# Editing a minibinder against damage-inducible protein DinB

The target is damage-inducible protein DinB from Bacteroidota.

Target sequence: MKYHFAKLMNYEVWANEQVIQALQSLDRPDTRSLELLSHILAAHLTWYNRAREVRAYIPLWETKDFSECVIMLRNITQRWQELIDQSEELTFGRTVSYTNSKDETHFSSLYEILTHLMLHSGYHRGQLVSHLKGKMQELPVTDFIVFAREDARK

Starting binder sequence: QKKMSEEERKAKKEVLKRILERLSDLEEKGAPRSEIVKELKEAAENVDEDDPDFKEIMDIIKKLAKAANDDSEFNILVEELYTLLITLVFQ

Modelled complex:
């Protein structure tokens, strides 16, 4: 599990960097693009805090500016990478207890949380790339298999 | 009970970003612990020590200085500092 999730988190960095580079090529990234990118990052932070047993309110749909998104991508994914690197195989099966916005207590394994983050990011990156249609000539490529082929070559 | 103005919130966030980015730079280059402690103290110089968030940040930095010879304790404190900084910046 450790190698698998380390590779998926490296993919997350790469995929979000493809989006950041595309937005950087625009004169002014629009509010909807920043909203979707901010939401991806807010989810990563929310789940990281849950995995670390830190209770903090993170606005899930508050739009951050472009420079904040760049800073947060670097730091949030770096902390996830470190958590995965320091984890042992049994640790991925550990149960995380957390409370949702409705004050309901839930339990999920670390492995399920990491899987959720990858699927959740993919969903919203799909929305983001679709939103960029007609705003730029070449859309960013965020396909996992493209990353995996390039990563194998180094 | 005092409320922060929008200008004060922006200024606080810029200080928090500076501290966070300094810590990230040090970690990426594999800086020795004594350098991490020194640079964090410098990055947090002149913060508002009456602000509860900065007080908590400064307390963690003081604990880091005392833990310089204990790998496990130092790493735990670094992670606590990261989690606090990222949360405050993005909150």
């Amino acid at each position: 599990m450790k190698y698998h999730f380390a590779k998926l988190m490296n993919y997350e960095v790469w995929a979000n960097e493809q989006v950041i580079q595309a937005l950087q090529s625009l004169d002014r990234p629009d509010t909807r693009s920043l909203e979707l990118l901010s939401h991806i990052l807010a989810a990563h932070l929310t789940w990281y805090n849950r995995a670390r047993e830190v209770r903090a309110y993170i606005p899930l749909w508050e739009t951050k500016d472009f420079s904040e998104c760049v800073i947060m991508l670097r730091n949030i994914t770096q902390r996830w990478q470190e958590l995965i690197d320091q984890s042992e195989e049994l640790t991925f099966g550990r149960t995380v207890s957390y409370t949702n916005s409705k004050d309901e207590t839930h339990f999920s394994s670390l492995y399920e949380i990491l899987t959720h983050l990858m699927l959740h990011s993919g969903y919203h990156r799909g929305q983001l790339v679709s939103h960029l249609k007609g705003k730029m000539q070449e859309l960013p490529v965020t396909d996992f298999i493209v990353f995996a082929r390039e990563d194998a070559r180094k | 009970q005092k409320k922060m103005s929008e200008e004060e919130r922006k200024a606080k966030k810029e200080v928090l970003k500076r501290i966070l980015e300094r810590l990230s730079d040090l970690e990426e280059k594999g800086a020795p612990r004594s350098e991490i402690v020194k640079e964090l103290k410098e990055a947090a110089e002149n913060v508002d020590e009456d602000d509860p968030d900065f007080k908590e940040i400064m307390d963690i930095i003081k604990k880091l200085a005392k833990a310089a010879n204990d790998d496990s304790e130092f790493n735990i404190l670094v992670e606590e500092l990261y989690t606090l900084l990222i949360t405050l910046v993005f909150q």

All structures and binding effects here are computed predictions that still await experimental testing.

## Round 1: D25->Q + Y82->S

In which direction does D25->Q + Y82->S push the starting binder's predicted binding?

Result: Downward. On binder helix 1, D25 forms a salt bridge with target R74, whereas neutral Q25 finds no steady partner. Binder E28 also loses its bridge to R74. On helix 4, S82 still rests against target R79, as Y82 does. Lost charge pairing is a plausible cause, though the smaller serine may contribute. The starting design remains the running best.

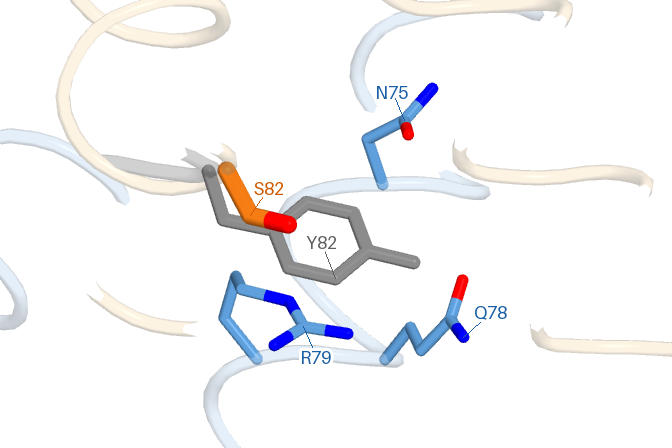
Y82->S beside target N75, Q78 and R79, with the old side chain gray, the new one orange and target residues blue. Here and below, any dashes link polar atoms that lie close in one sampled model; the text follows the consensus of the predictions, so the two can differ.

## Round 2: S24->N + V89->L

Is the S24->N + V89->L variant predicted to be better, worse or tied with the running best?

Result: Tied. On helix 1, N24 preserves the serine's hydrogen bond to target N75, so either small polar residue seems to serve. On helix 4, L89 gives up the valine's contact with target M72. Binder K17 and E21 also shed contacts with target E68 and I71, respectively, at no evident net cost. Neither edit is kept.

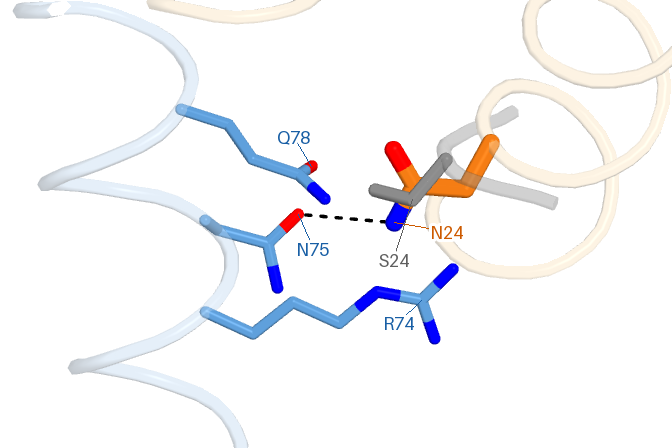
S24->N near target R74, N75 and Q78.

## Round 3: K17->W + I86->K

After K17->W + I86->K, how well is this binder expected to bind?

Result: Probably far less well than before. The variant cannot be placed reliably on the target. In the running best, I86 on helix 4 nestles among target L45, M72, N75, I76 and R79, and K17 on helix 1 pairs with target E68. Putting a charge in that largely greasy patch and removing a salt bridge could each hurt. Both edits are dropped.

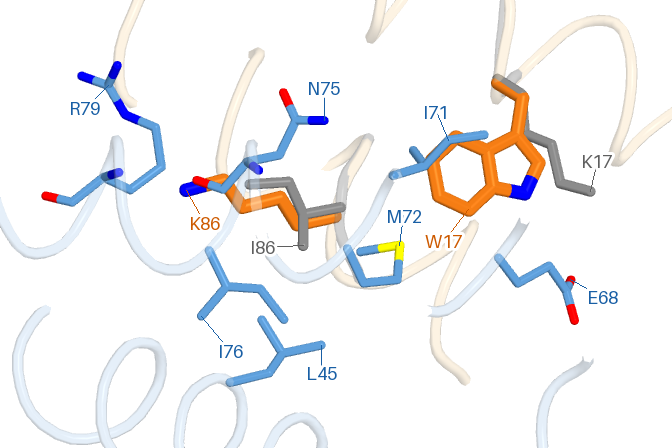
I86->K + K17->W laid onto the earlier design's pose, with target L45, E68, I71, M72, N75, I76 and R79.

## Round 4: Y82->Q + F90->H

Which way does Y82->Q + F90->H move predicted binding?

Result: Sharply downward, with no dependable bound structure. Binder F90, at the end of helix 4, fills a pocket lined by target L41, A42, L45, I58, K64 and M72. Histidine is smaller and more polar, which probably suits this mostly hydrophobic site poorly. The ring that Y82 lays against target R79 goes too, so the blame is uncertain. The running best stands.

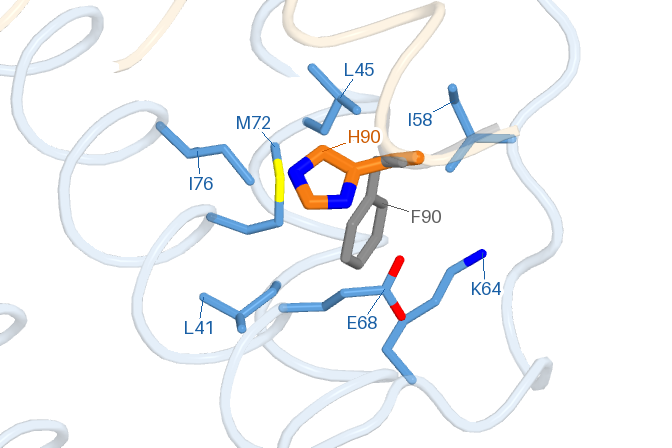
F90->H laid onto the earlier design's pose, among target L41, L45, I58, K64 and M72.

## Round 5: E79->R + F90->L

Which tag fits the prediction for E79->R + F90->L: better, worse or tie?

Result: Worse, by a wide margin, and no trustworthy binding mode emerges. Binder E79 on helix 4 hydrogen-bonds to target Y48, lies against R52 and forms a salt bridge with R79. An arginine there would face two like charges, while leucine would take the aromatic ring out of the pocket. Neither edit survives.

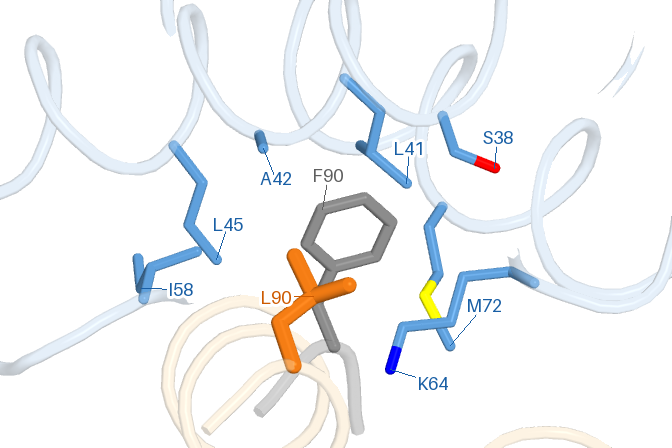
F90->L among target L41, A42, L45, I58, K64 and M72.

## Round 6: L20->F + F90->W

How well should the binder hold on after L20->F + F90->W?

Result: Probably much less well, and its position on the target is unresolved. Both edits add bulk: one where L20 on helix 1 meets target N75, the other in the pocket around binder F90. Crowding at either site is possible, but there are no reliable new contacts to check. Both are discarded.

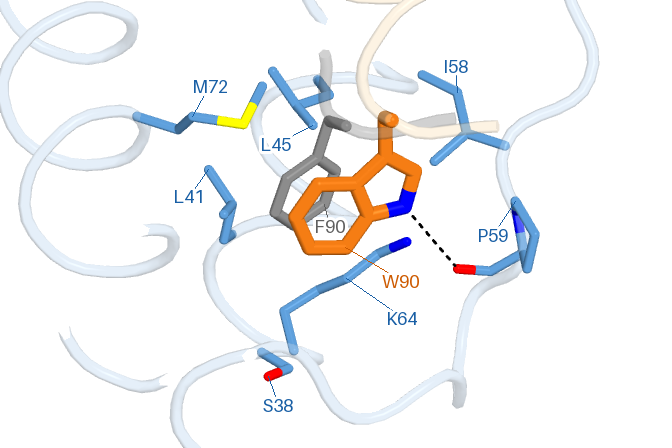
F90->W among target S38, L41, L45, I58, P59, K64 and M72.

## Round 7: D25->Y + F90->L

In which direction does D25->Y + F90->L push predicted binding?

Result: Steeply downward, again without a credible bound arrangement. Tyrosine cannot reproduce the salt bridge from binder D25 to target R74, and leucine offers the pocket less surface than phenylalanine. Both helices may therefore lose some grip. The starting design is still the running best.

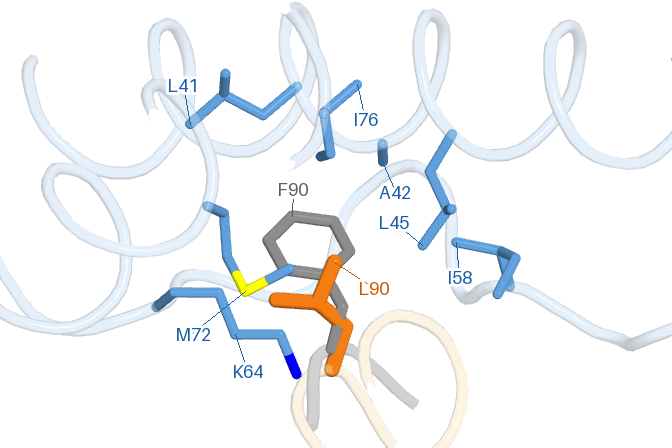
F90->L laid onto the earlier design's pose, near target L41, A42, L45, I58, K64 and M72.

## Round 8: E28->D + I86->L

Is E28->D + I86->L predicted to be better, worse or a tie?

Result: Better. On helix 1, the shorter D28 retains the salt bridge to target R74 and adds a hydrogen bond to Q78. L86 stays against target L45, M72 and N75 while releasing I76 and R79, and neighboring binder T87 now reaches target I58. Each edit preserves its position's chemistry and may refine the fit, though their shares cannot be separated. This variant becomes the running best.

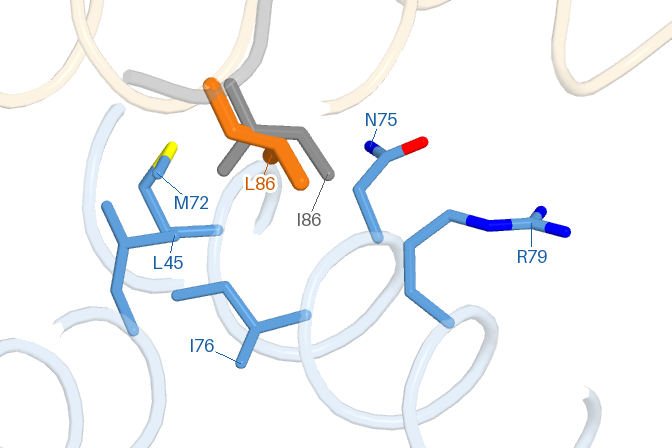
I86->L beside target L45, M72, N75, I76 and R79.

## Round 9: D25->Q + E27->D

After D25->Q + E27->D, how well is this binder expected to bind?

Result: Probably less well than before. On helix 1, D27 keeps the glutamate's salt bridge to target R79 and escapes the nearby like charge of target E82. Q25, however, loses the bridge to target R74, and binder E21 lets go of R74 and N75. Together with round 1, this suggests that position 25 needs its charge. Neither edit is kept.

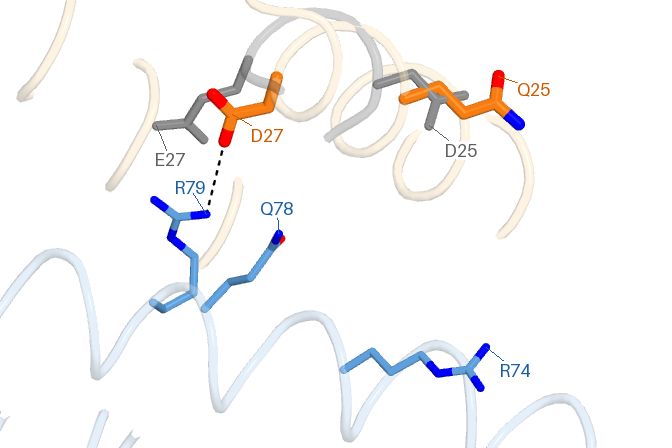
E27->D + D25->Q facing target R74, Q78 and R79.

## Round 10: D25->N + F90->L

Where does D25->N + F90->L send predicted binding?

Result: Far downward. N25 resembles aspartate in shape but lacks its charge and gives up target R74. L90 stays in the pocket and keeps the backbone hydrogen bond to target K64, but no longer reaches A42. Binder K17 and E21 also lose salt bridges. The drop exceeds those with D25->Q, hinting that an underfilled pocket adds to the damage. The running best is unchanged.

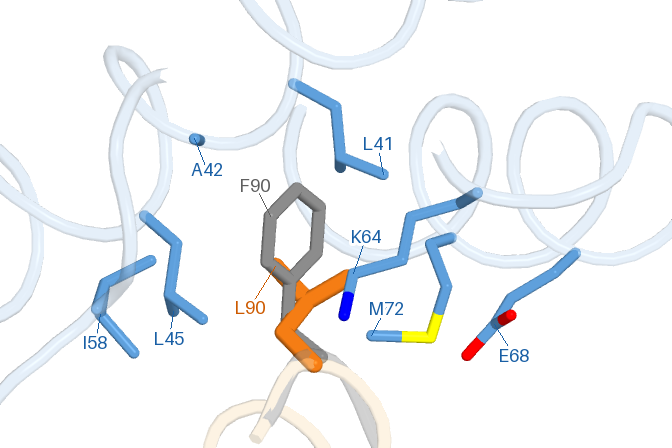
F90->L among target L41, A42, L45, I58, K64 and M72.

## Round 11: E79->T + F90->W

Should the prediction for E79->T + F90->W be tagged better, worse or tie?

Result: Worse. Short, neutral T79 only grazes target Y48, R52 and R79, forfeiting the glutamate's hydrogen bond and salt bridges. W90 does fit the pocket, trading target I58 for S38, E68 and C69, but binder L86, T87 and V89 each lose a packing partner. The larger ring may displace its neighbors, or the missing acid may explain the decline. Both edits are dropped.

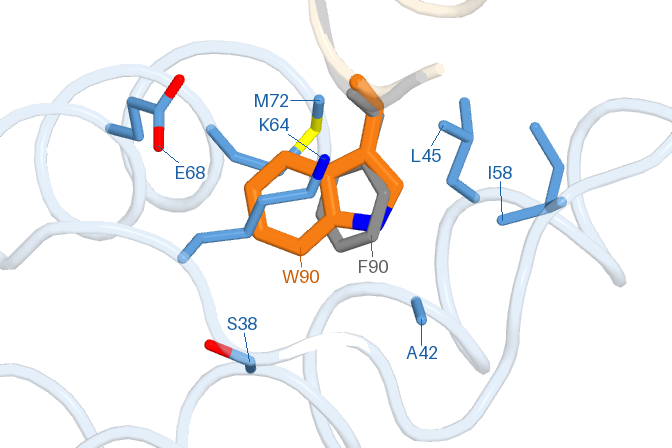
F90->W among target S38, A42, L45, I58, K64, E68 and M72.

## Round 12: S24->L + F90->L

With S24->L + F90->L, how well is the binder likely to bind?

Result: Probably far less well, with no reliable placement on the target. Leucine cannot make the side-chain hydrogen bond that binder S24 offers target N75. F90->L has now accompanied a large predicted drop with several different partners, making it the stronger suspect. The round 8 design remains the running best.

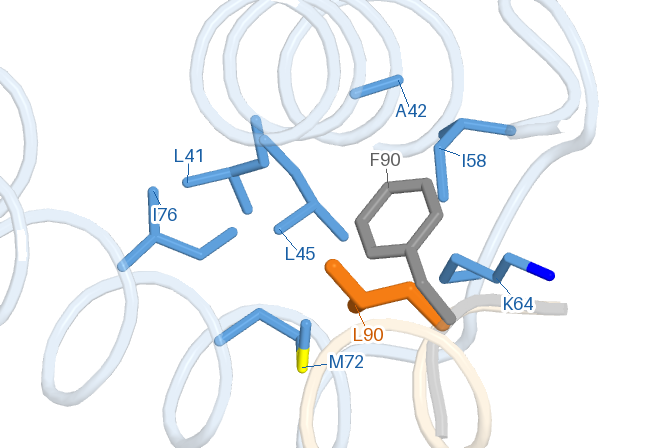
F90->L laid onto the earlier design's pose, with target L41, A42, L45, I58, K64 and M72.

## Round 13: L20->I + E79->D + T83->V

In which direction does L20->I + E79->D + T83->V push predicted binding?

Result: Upward. Binder I20 adds target I71 to the leucine's contact with N75. D79 preserves the hydrogen bond to target Y48 and the bridges to R52 and R79, and now also packs against Y48. On the same helix, V83 replaces threonine's hydroxyl with a methyl group and touches Y48 as well as the target loop residue V54. Snugger packing may outweigh the salt bridges lost by binder K17 and E21. All three edits enter the running best.

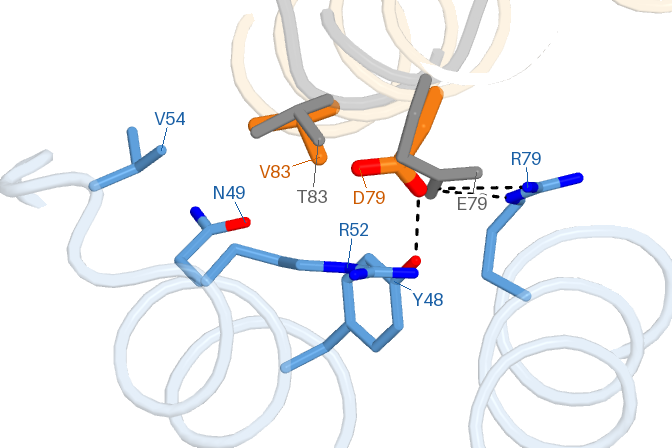
E79->D + T83->V beside target Y48, N49, R52, V54 and R79.

## Round 14: F74->W + V89->L

Is F74->W + V89->L predicted to come out better, worse or tied?

Result: Better. Binder position 74, on helix 4, has no lasting target contact with either ring. L89 keeps the valine's contact with target E68 and extends to I71, while binder K17 gains a salt bridge to target D65 and packing against E68. V89->L was part of a tie in round 2, so its value may depend on its surroundings, or W74 may help in a way the contacts do not show. Both edits are carried forward.

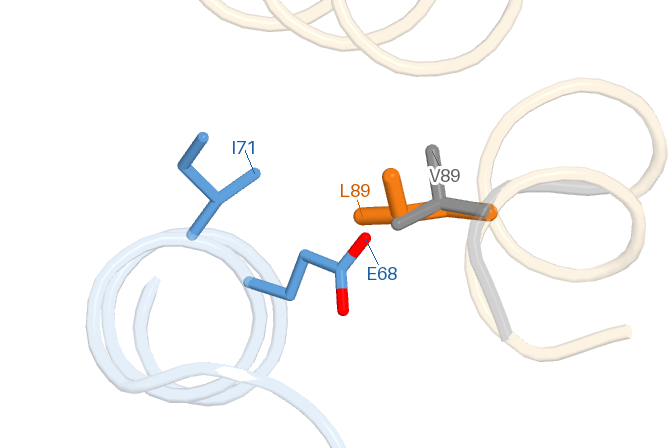
V89->L next to target E68 and I71.

## Round 15: V83->A + L86->E

After V83->A + L86->E, how well is this binder expected to bind?

Result: Probably far less well than before. Binder A83 withdraws from target Y48 and V54, and binder D79 loses Y48 too. E86 gains a salt bridge to target R79 but gives up the leucine's contact with I76 and puts a charge beside M72. The new bridge apparently cannot repay the lost hydrophobic packing. Neither edit is kept.

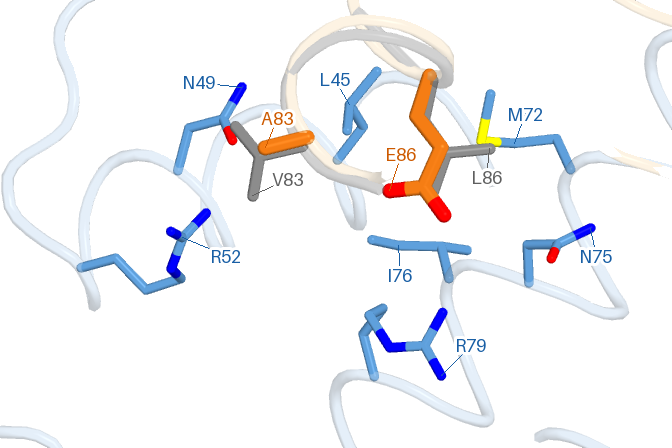
L86->E + V83->A near target L45, R52, M72, N75, I76 and R79.

## Round 16: D28->Y + Y82->Q

Which way does D28->Y + Y82->Q shift predicted binding?

Result: Downward. Binder Y28 has no stable partner in place of the aspartate's bridge to target R74, and binder S24 loses its hydrogen bond to that arginine. Q82 still lies against target R79 and adds a hydrogen bond to it. The weakened hold on R74 looks the likelier cause, although losing the ring at 82 may matter. The running best stands.

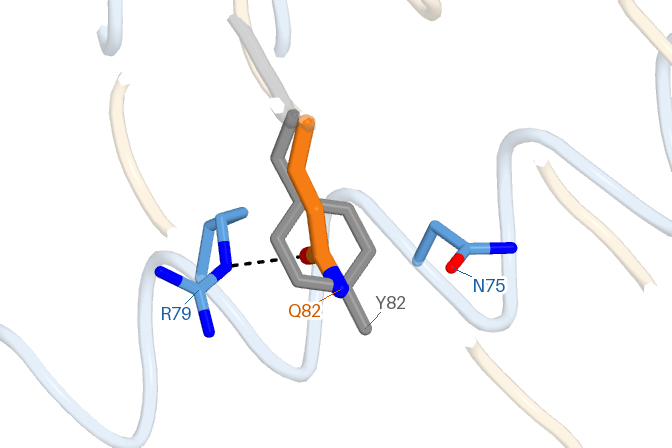
Y82->Q beside target N75 and R79.

## Round 17: I20->Y + L86->K

Which tag suits the prediction for I20->Y + L86->K: better, worse or tie?

Result: Worse, and greatly so, with no convincing bound structure. Tyrosine may crowd the spot where binder I20 meets target I71 and N75. Lysine would bring a charge to where binder L86 rests on target M72, N75 and I76, echoing rounds 3 and 15. Both edits are discarded.

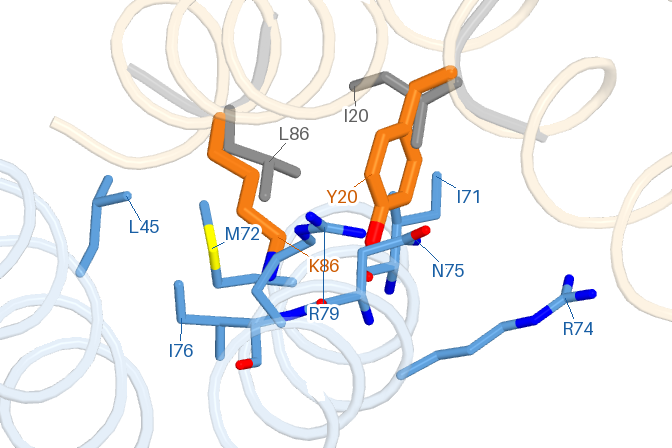
L86->K + I20->Y laid onto the earlier design's pose, with target L45, I71, M72, R74, N75, I76 and R79.

## Round 18: I20->L + Q91->L

After I20->L + Q91->L, how well should this binder bind?

Result: Probably less well than before. Returning to leucine at binder position 20 gives up target I71. At the binder's tip, Q91 hydrogen-bonds to the backbone of target Y57 and, through its own backbone, to K64. L91 exchanges both for packing on target P59, and binder K13 and K17 lose salt bridges. Greasy contact seems a poor substitute for polar bonds along this target loop, though either edit could be responsible. Neither is kept.

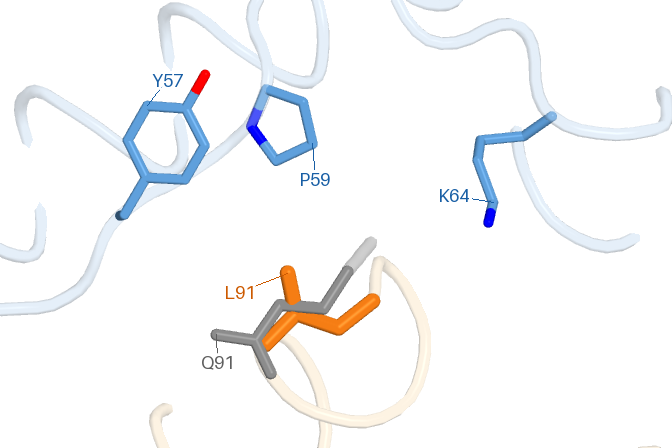
Q91->L near target Y57, P59 and K64.

## The overall best design

The round 14 design finishes on top, carrying L20->I + E28->D + F74->W + E79->D + T83->V + I86->L + V89->L. It is predicted to bind far better than the starting design, and its interface is modelled with confidence.

Final binder sequence: QKKMSEEERKAKKEVLKRIIERLSDLEDKGAPRSEIVKELKEAAENVDEDDPDFKEIMDIIKKLAKAANDDSEWNILVDELYVLLLTLLFQ

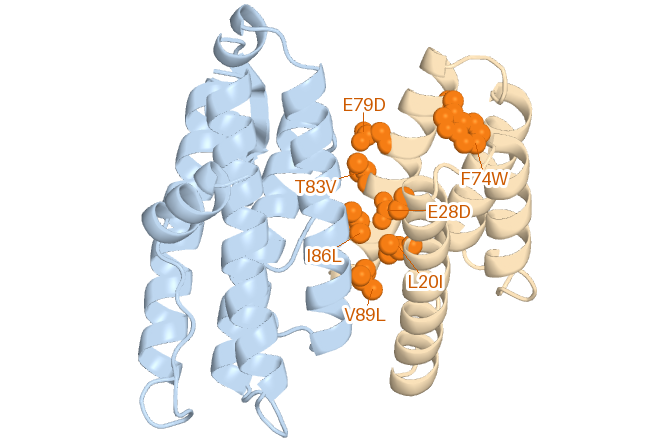
The final complex, with the target pale blue, the binder pale orange and the side chains that differ from the start as orange spheres.

## What this target wants from a binder

Edits always came in groups, so these preferences are inferred from patterns across rounds.

On binder helix 4, the predictions favor hydrophobic side chains of the right size: phenylalanine at 90 in the pocket around target L41, A42, L45 and M72, leucine at 86 against M72 and I76, valine at 83 against Y48 and V54, and leucine at 89 against E68 and I71. On helix 1, they favor isoleucine at 20, beside target I71 and N75.

Around this core, the predictions favor acids facing the target's arginines, with binder D25 and D28 at R74 and binder D79 at R52 and R79. The best design also retains binder K17 near target D65 and E68, a small polar residue at 24, Y82 against target R79, and hydrogen bonds from binder T87 and Q91 to target N49 and Y57, respectively.

The predictions argue against replacing binder F90, putting either charge at 86, or removing the acids at 25, 28 and 79. With less certainty, they also disfavor an aromatic ring at 20, alanine at 83 and leucine at 91.